The target is a recombinase family protein from an unclassified Streptomyces, possibly a single domain: MKPLIYGYMRLFSDVTDQQVYATEQEMRRFAQAAGFQLAAVFHDVESGSHEAFYELGVALRRADAHDVVLPSLPHLSTNDVLQDALLDCLEDRFQAQVHVLATPATQDNLSPADKR

The starting binder is a nanobody: QVQLQESGGGLVQAGGSLRLSCAASGGLSDAPFMAWFRQAPGKAREFAAGILNSSGRTDYEDSVKGRFTISRDNAKNTMYLQMNSLKPEDTAVYYCAALDFDDFDDDTDGDNFFYWGKGTQVTVSS

Structure prediction before any mutation:
């Protein structure tokens, strides 16, 4: 069995179900190309909410998994300081490597500058 | 059990200053991130300022940059928001917020590691 990877994304305002599906498919393609099994994708549905991030942490612990994929860093938070705190949590508390999609499907006006 | 207590709100004239305090206790004593959010009448709660404990890095909403300064006294587990050059637009309830990453280890019904104070009113009159 391939190692597990979990997806995490935020549903920004006005995102459609079709756009969510397309992003999940990009995560699936990334996982497949990188040798992972995409186990689940967690979604936070409001700009300030982190309930699904909590569920991601529980899933990583329960599965003894160490890989997370995001469309871009703003999906954790658009606040740079909170974003860093959440990255530190994934890396230090959960020993997880954070992967960021760099494909055109994830390149909206919210993410390209943060990806470099 | 875990608690955030804000203080320092009040009524002030435009151009004046206030300092808000937020004391953290319980599981929030070592919070890796603390922030101030504010909610103006009829508006959603919005980020105002945040501080990362590990590096001391701060970030601010554009409308308060240069006027507000967030700081943290780790010995007292207290976060401060120094608000200078206050404007009527700064009128809001100000909420302290903190993360508790130890919540991932808890067996409680908490599927939320982001904690909020009850808020303190700031009113800026012209």
């Amino acid at each position: 069995m391939k190692p597990l990877i979990y997806g995490y994304m935020r549903l920004f305002s006005d995102v459609t179900d079709q756009q969510v599906y397309a992003t999940e498919q990009e995560m699936r393609r990334f996982a497949q190309a990188a040798g992972f099994q995409l186990a689940a994708v967690f979604h936070d549905v409001e700009s300030g909410s982190h309930e699904a991030f909590y569920e991601l942490g529980v899933a990583l612990r329960r599965a003894d998994a160490h890989d997370v994929v995001l469309p871009s860093l703003p999906h954790l938070s658009t606040n740079d300081v909170l974003q860093d705190a959440l990255l530190d949590c994934l890396e230090d508390r959960f020993q997880a490597q954070v992967h960021v999609l760099a494909t055109p499907a994830t390149q909206d006006n919210l993410s390209p500058a943060d990806k470099r | 059990q875990v608690q955030l207590q804000e203080s320092g709100g009040g009524l002030v004239q435009a151009g004046g200053s206030l300092r808000l305090s937020c004391a953290a206790s319980g599981g929030l004593s070592d919070a890796p991130f603390m922030a101030w959010f504010r909610q103006a009448p009829g508006k959603a709660r919005e980020f105002a300022a945040g501080i990362l404990n590990s590096s001391g890095r701060t970030d601010y909403e554009d409308s308060v940059k240069g006027r507000f300064t967030i700081s943290r006294d780790n010995a007292k587990n207290t976060m401060y928001l120094q608000m200078n050059s206050l404007k009527p637009e700064d009128t809001a309830v100000y909420y302290c917020a903190a993360l508790d990453f130890d919540d991932f280890d808890d067996d409680t019904d908490g599927d939320n590691f982001f904690y909020w104070g009850k808020g303190t009113q700031v009113t800026v009159s012209s």

The site is mostly helical. On the target, F53, Y54, V81, L82, A85, L86 and C89 offer largely nonpolar surface, alongside the acidic D80, D84, D88 and D92 and the basic R61 and R93. Loops contribute H50 and N79. The nanobody initially meets this site largely through phenylalanines, with a few salt bridges. Residues are numbered sequentially along each chain, not by an antibody scheme, and edits are always to the binder. Nothing here is measured: all structures and binding effects are computational predictions.

Trial 1 makes D103→S and F113→L in CDR3, and the computed result is tighter binding. S103 keeps the backbone hydrogen bond to target Y54, which needs no acidic side chain. L113 still lies against target H50 and F53 but gives up Y54 and L86. The contacts do not explain the gain, but both edits enter the running best.

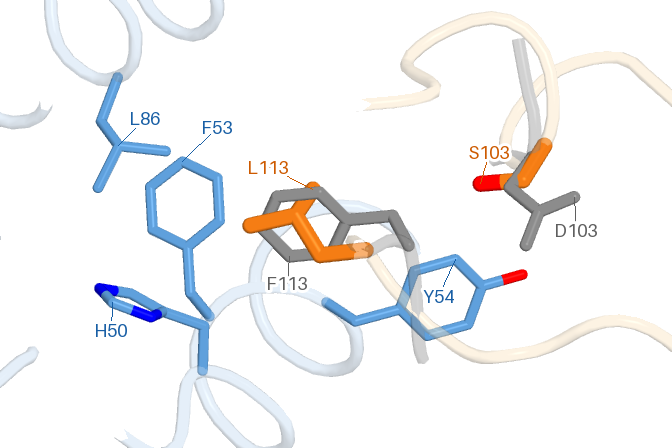
F113→L and D103→S near target H50, F53, Y54 and L86, with old side chains gray, new ones orange and target residues blue. In every panel, a dashed line is a polar contact in that particular model; the text goes by what most predictions agree on, which may be fewer bonds.

With trial 2's F33→L in CDR1 and D111→A in CDR3, the modelled complex seems more tightly bound. L33 covers target V81 and L82 as the phenylalanine did, so this aliphatic patch apparently needs no ring. A111 stays against target Y54, perhaps more comfortably without a charge. Both edits are kept.

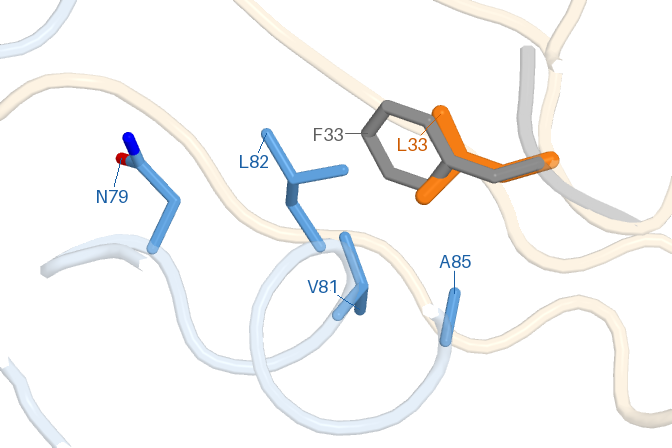
F33→L beside target N79, V81, L82 and A85.

If trial 3's P32→R, F101→N and A111→N were made, binding would probably be improved, by the prediction. P32 had no stable contact, whereas R32 reaches target A85 and D88 and forms a salt bridge with D92. N101 gives up packing on target C89 and R93 but retains a backbone hydrogen bond to R93, while N111 only grazes target Y54. The new charge pair is a plausible cause, though it is not tested alone. All three edits carry forward.

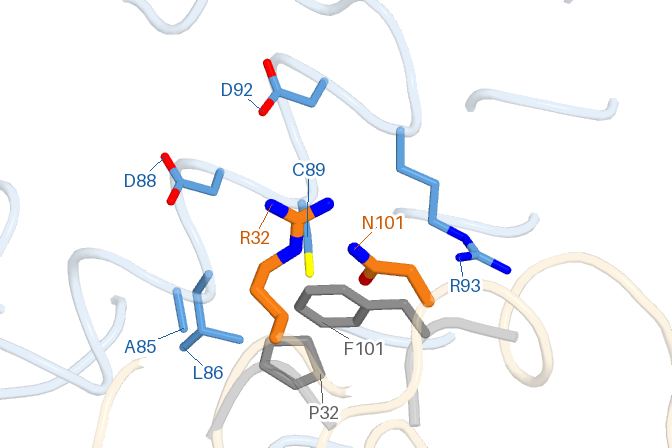
F101→N and P32→R with target A85, D88, C89, D92 and R93.

In trial 4, L52→R, D102→Y and N112→P are predicted to strengthen binding. In CDR2, R52 preserves the leucine's contacts with target V81 and A85 and adds salt bridges to D84 and D88, although binder R57 loses its own bridge to D84. Arginine suits such a border, with a stem for the nonpolar residues and a charged tip for the acids. Y102 rests on target R93, where the aspartate had no steady partner, and P112 gains a backbone hydrogen bond to R93. This becomes the running best.

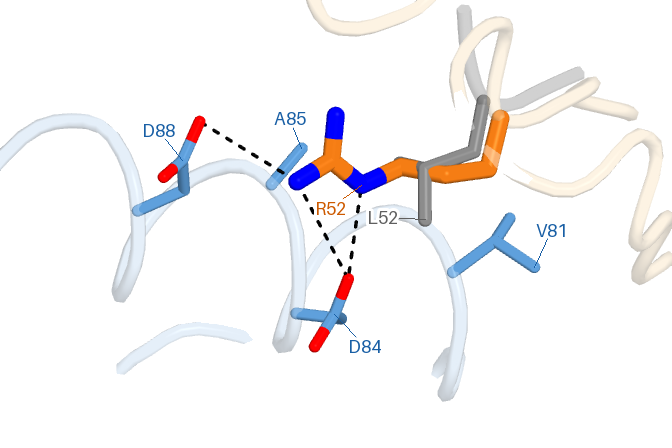
L52→R facing target V81, D84, A85 and D88.

Trial 5 combines D30→N, D100→P and D109→P, and computed binding is tighter. N30, like the aspartate, makes no lasting contact. P100 forfeits a salt bridge to target R93, while P109 exchanges glancing contacts with target R61 and R62 for a backbone hydrogen bond to Y54. The prolines may steady CDR3, and shedding three negative charges may help near an acidic helix. All three edits stay.

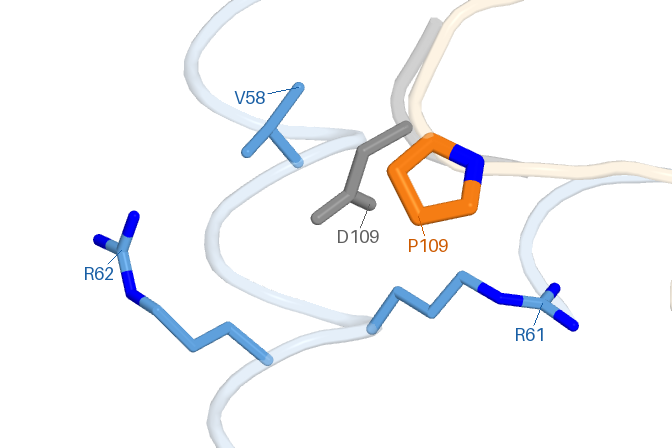
D109→P near target V58, R61 and R62.

With P100→D and F104→K in trial 6, the modelled complex seems more loosely bound. D100 recovers its salt bridge to target R93, but binder D107 loses one there. F104, by now lying against target R61, R93 and Q95 with backbone hydrogen bonds to R61 and D92, becomes a lysine with no stable contact. A positive charge plausibly fits poorly beside two arginines. The running best stands.

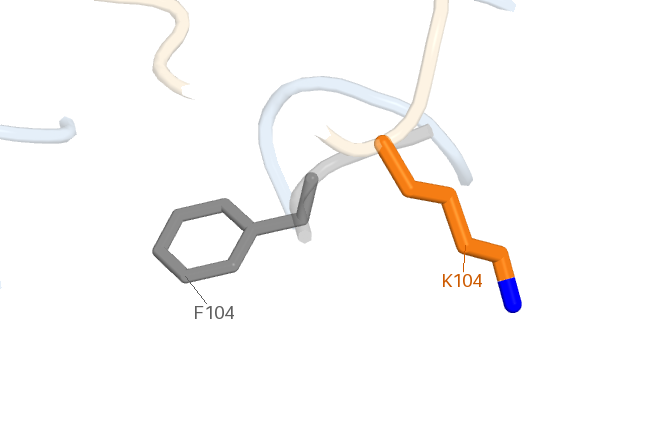
F104→K, with the old binder laid onto the new pose and no target residue near enough to draw.

If trial 7's L33→T, L113→W and F114→I were made, predicted binding would be severely compromised. The shorter, polar T33 keeps target A85 but lets go of V81 and L82, and I114 loses the phenylalanine's faint contacts. W113 extends beyond target F53 and Y54 to H50, L86 and C89, yet binder R32 loses its packing along the acidic helix. More contact at one position need not make a better interface. None of the edits is kept.

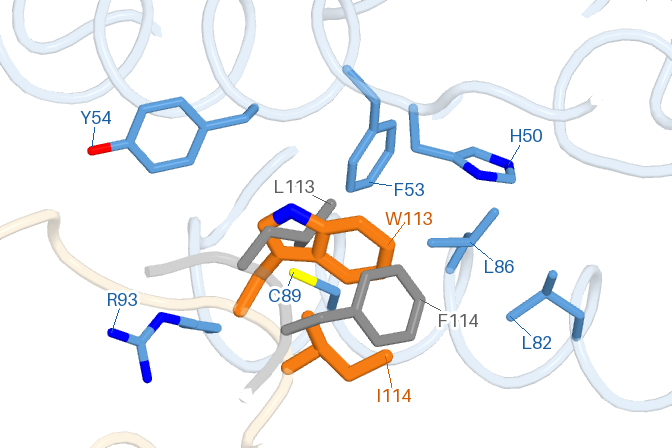
L113→W and F114→I among target H50, F53, Y54, L82, L86 and C89.

In trial 8, R32→K, S103→D and N111→T are predicted to weaken binding. R32 bridges both target D88 and D92, whereas K32 bridges only D92, perhaps because its compact tip spans less than arginine's. D103 loses the serine's light touch on target D92 and R93, and T111 preserves the backbone hydrogen bonds to target Y54 and R93. Binder F104 also parts from target R61. The edits are discarded.

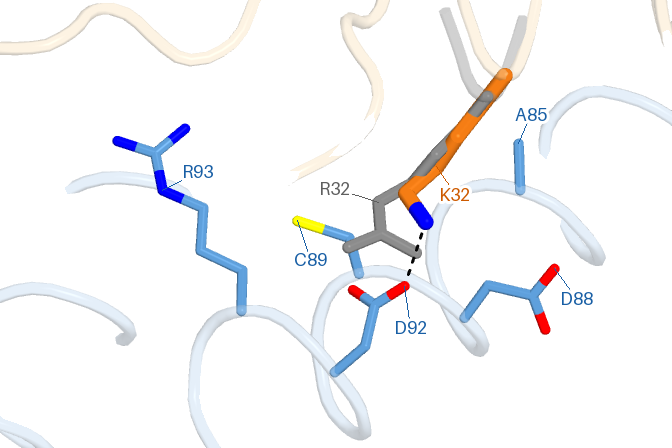
R32→K beside target A85, D88, C89 and D92.

Trial 9 makes R32→K, R52→E and P100→K, and computed binding is much weaker. Lysine at 32 again holds just one acid, this time target D88. E52 loses the bridges to target D84 and D88, which would be expected to repel it, and merely brushes V81. K100 finds no steady partner. The running best is unchanged.

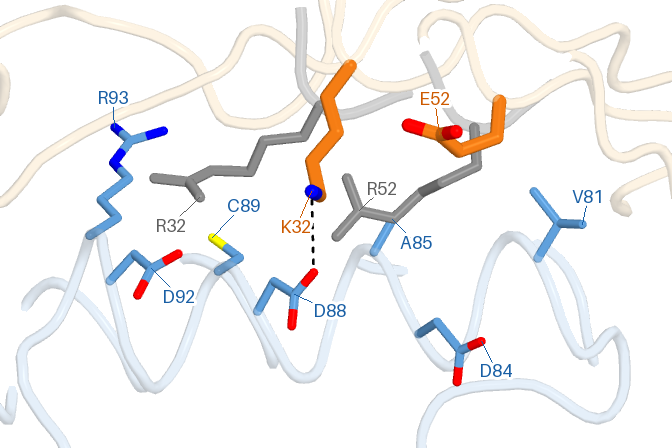
R32→K and R52→E along target V81, D84, D88 and D92.

With R32→S, D59→P and F114→Y in trial 10, the modelled complex seems far more loosely bound. S32 loses all of the arginine's contacts. D59, despite lying near the like-charged target D80, hydrogen-bonds to target N79 and the backbone of D80, while P59 retains only contact with V81. Y114 gains a hydrogen bond to target H50, evidently too little to compensate. These edits are dropped.

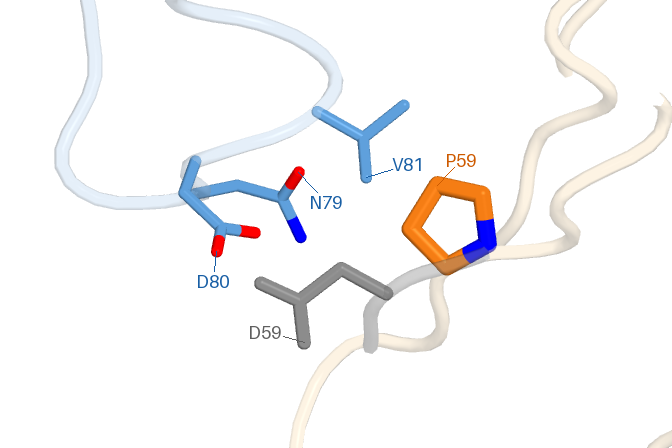
D59→P next to target N79, D80 and V81.

If trial 11's Y102→W and N111→Y were made, predicted binding would be compromised. W102 only skims target D92 and R93, where the tyrosine sat against R93, so the larger ring may fit less well. Y111 keeps both backbone hydrogen bonds to the target and adds nothing evident. Neither edit is retained.

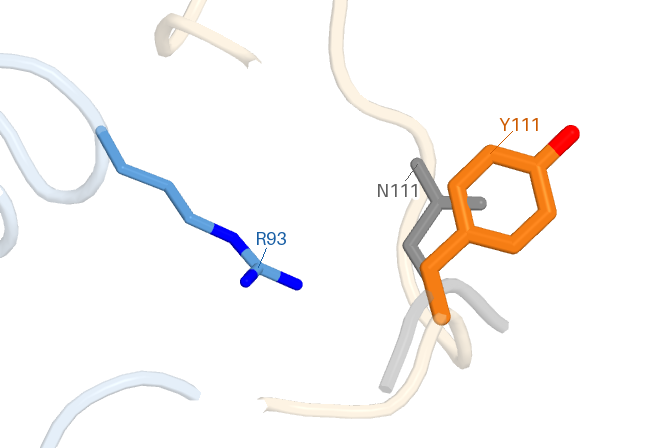
N111→Y near target R93.

In trial 12, G50→E, R57→G and P112→K are predicted to weaken binding greatly, and the variant cannot be placed reliably on the target. Before the edits, G50 and R57 lie by target V81, and the P112 backbone bonds to target R93. Crowding by glutamate or repulsion of lysine is conceivable, but there are no trustworthy new contacts to check. The running best remains.

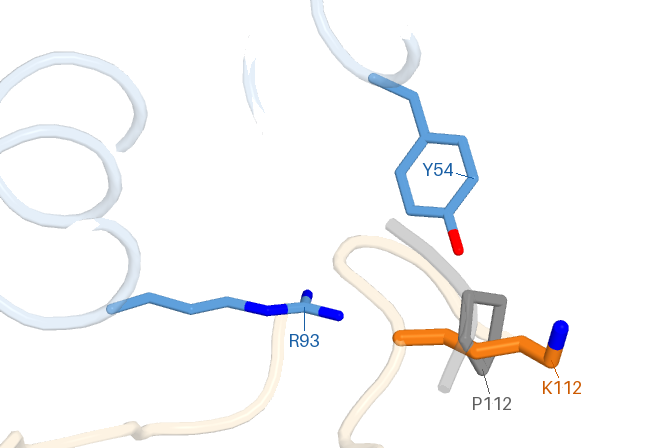
P112→K near target Y54 and R93, with the variant laid onto the earlier design's pose.

Trial 13 pairs L99→F with N111→R, and computed binding is much weaker. F99 adds target C89 to the leucine's contacts with A85 and L86, and R111 keeps the backbone hydrogen bonds. Elsewhere, binder R32 loses its bridge to target D88, and binder R52 its bridge to D84. The bulkier ring may displace them, or the new arginine may sit badly near target R93. Both edits are set aside.

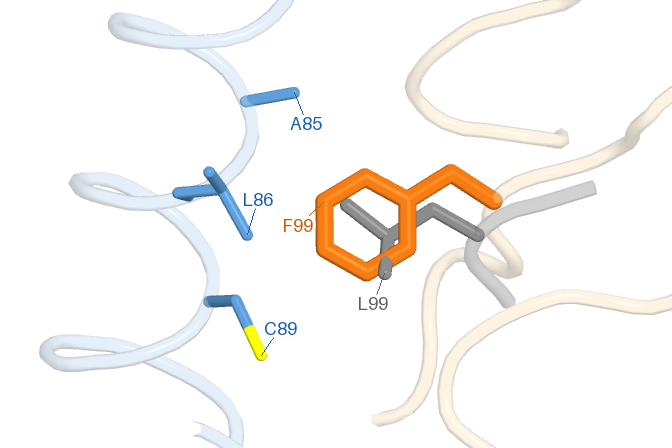
L99→F against target A85, L86 and C89.

With R52→Q, N111→S and P112→I in trial 14, the modelled complex seems far more loosely bound. Neutral Q52 loses both salt bridges and only grazes target V81, as glutamate did, suggesting that avoiding repulsion is not enough here. S111 loses its backbone hydrogen bonds to target Y54 and R93, while I112 keeps its bond to R93. None of these carries forward.

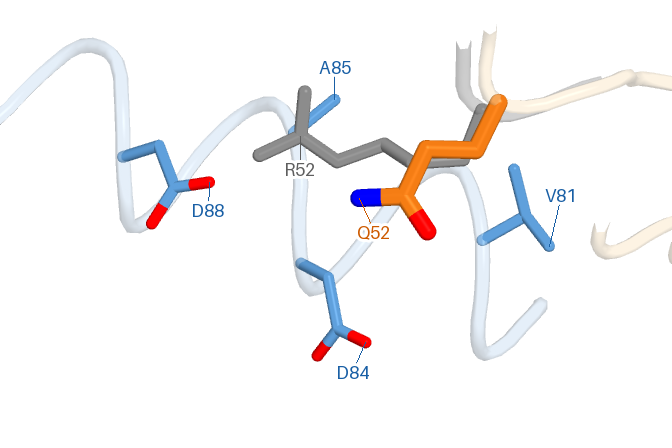
R52→Q facing target V81, D84, A85 and D88.

If trial 15's T58→P, D59→L and S103→G were made, predicted binding would be severely compromised, with no dependable pose emerging. T58 and S103 touch the target only lightly beforehand. Leucine cannot supply D59's side-chain hydrogen bonds, and proline might distort the binder backbone, but the cause stays uncertain. The edits are not kept.

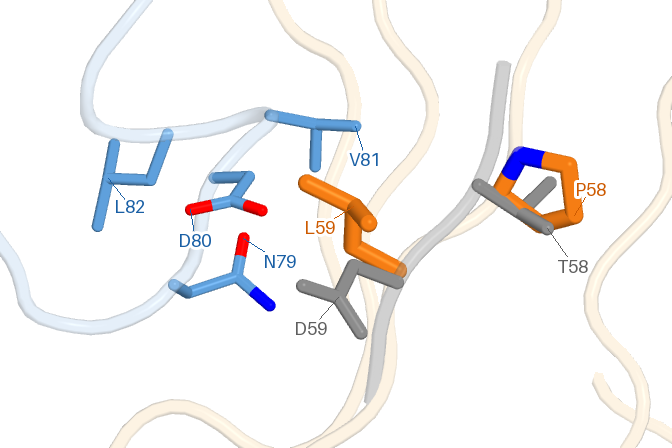
D59→L and T58→P near target N79, D80, V81 and L82, with the variant laid onto the earlier design's pose.

The best design overall comes from trial 5, with a confidently modelled interface and far better predicted binding than the start: QVQLQESGGGLVQAGGSLRLSCAASGGLSNARLMAWFRQAPGKAREFAAGIRNSSGRTDYEDSVKGRFTISRDNAKNTMYLQMNSLKPEDTAVYYCAALPNYSFDDDTPGNPLFYWGKGTQVTVSS

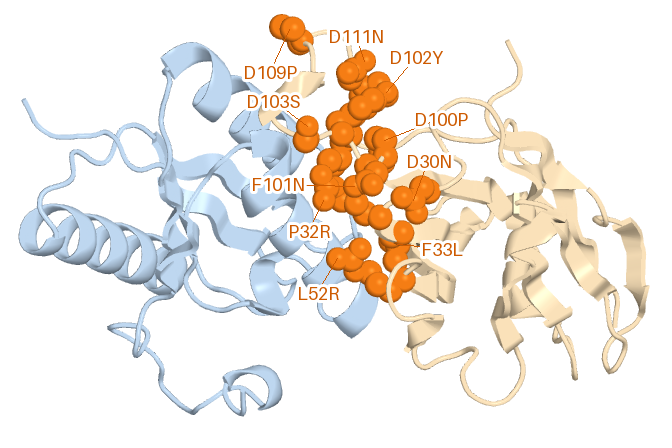
The whole final complex, with the target pale blue, the binder pale orange and side chains that differ from the start as orange spheres.

Since every trial changes several residues, what this target wants is inferred from patterns. The predictions favor arginines at binder positions 32 and 52, facing target D84, D88 and D92. They favor leucines at 33, 99 and 113, covering the nonpolar surface from target V81 to L86 and at F53 and Y54. They also favor keeping binder D59 for hydrogen bonds around target N79, and binder Y102 and F104 as rings against target R93. In CDR3, P109, N111 and P112 supply backbone hydrogen bonds to target Y54 and R93, and binder D107 pairs with R93.

The predictions argue against replacing either of those binder arginines, even with lysine at 32, and against lysine at 100, 104 or 112, near target R93. They also discourage bulkier rings at 99, 102 or 113, and any extra contact that comes at the cost of the salt bridges along the target's acidic helix.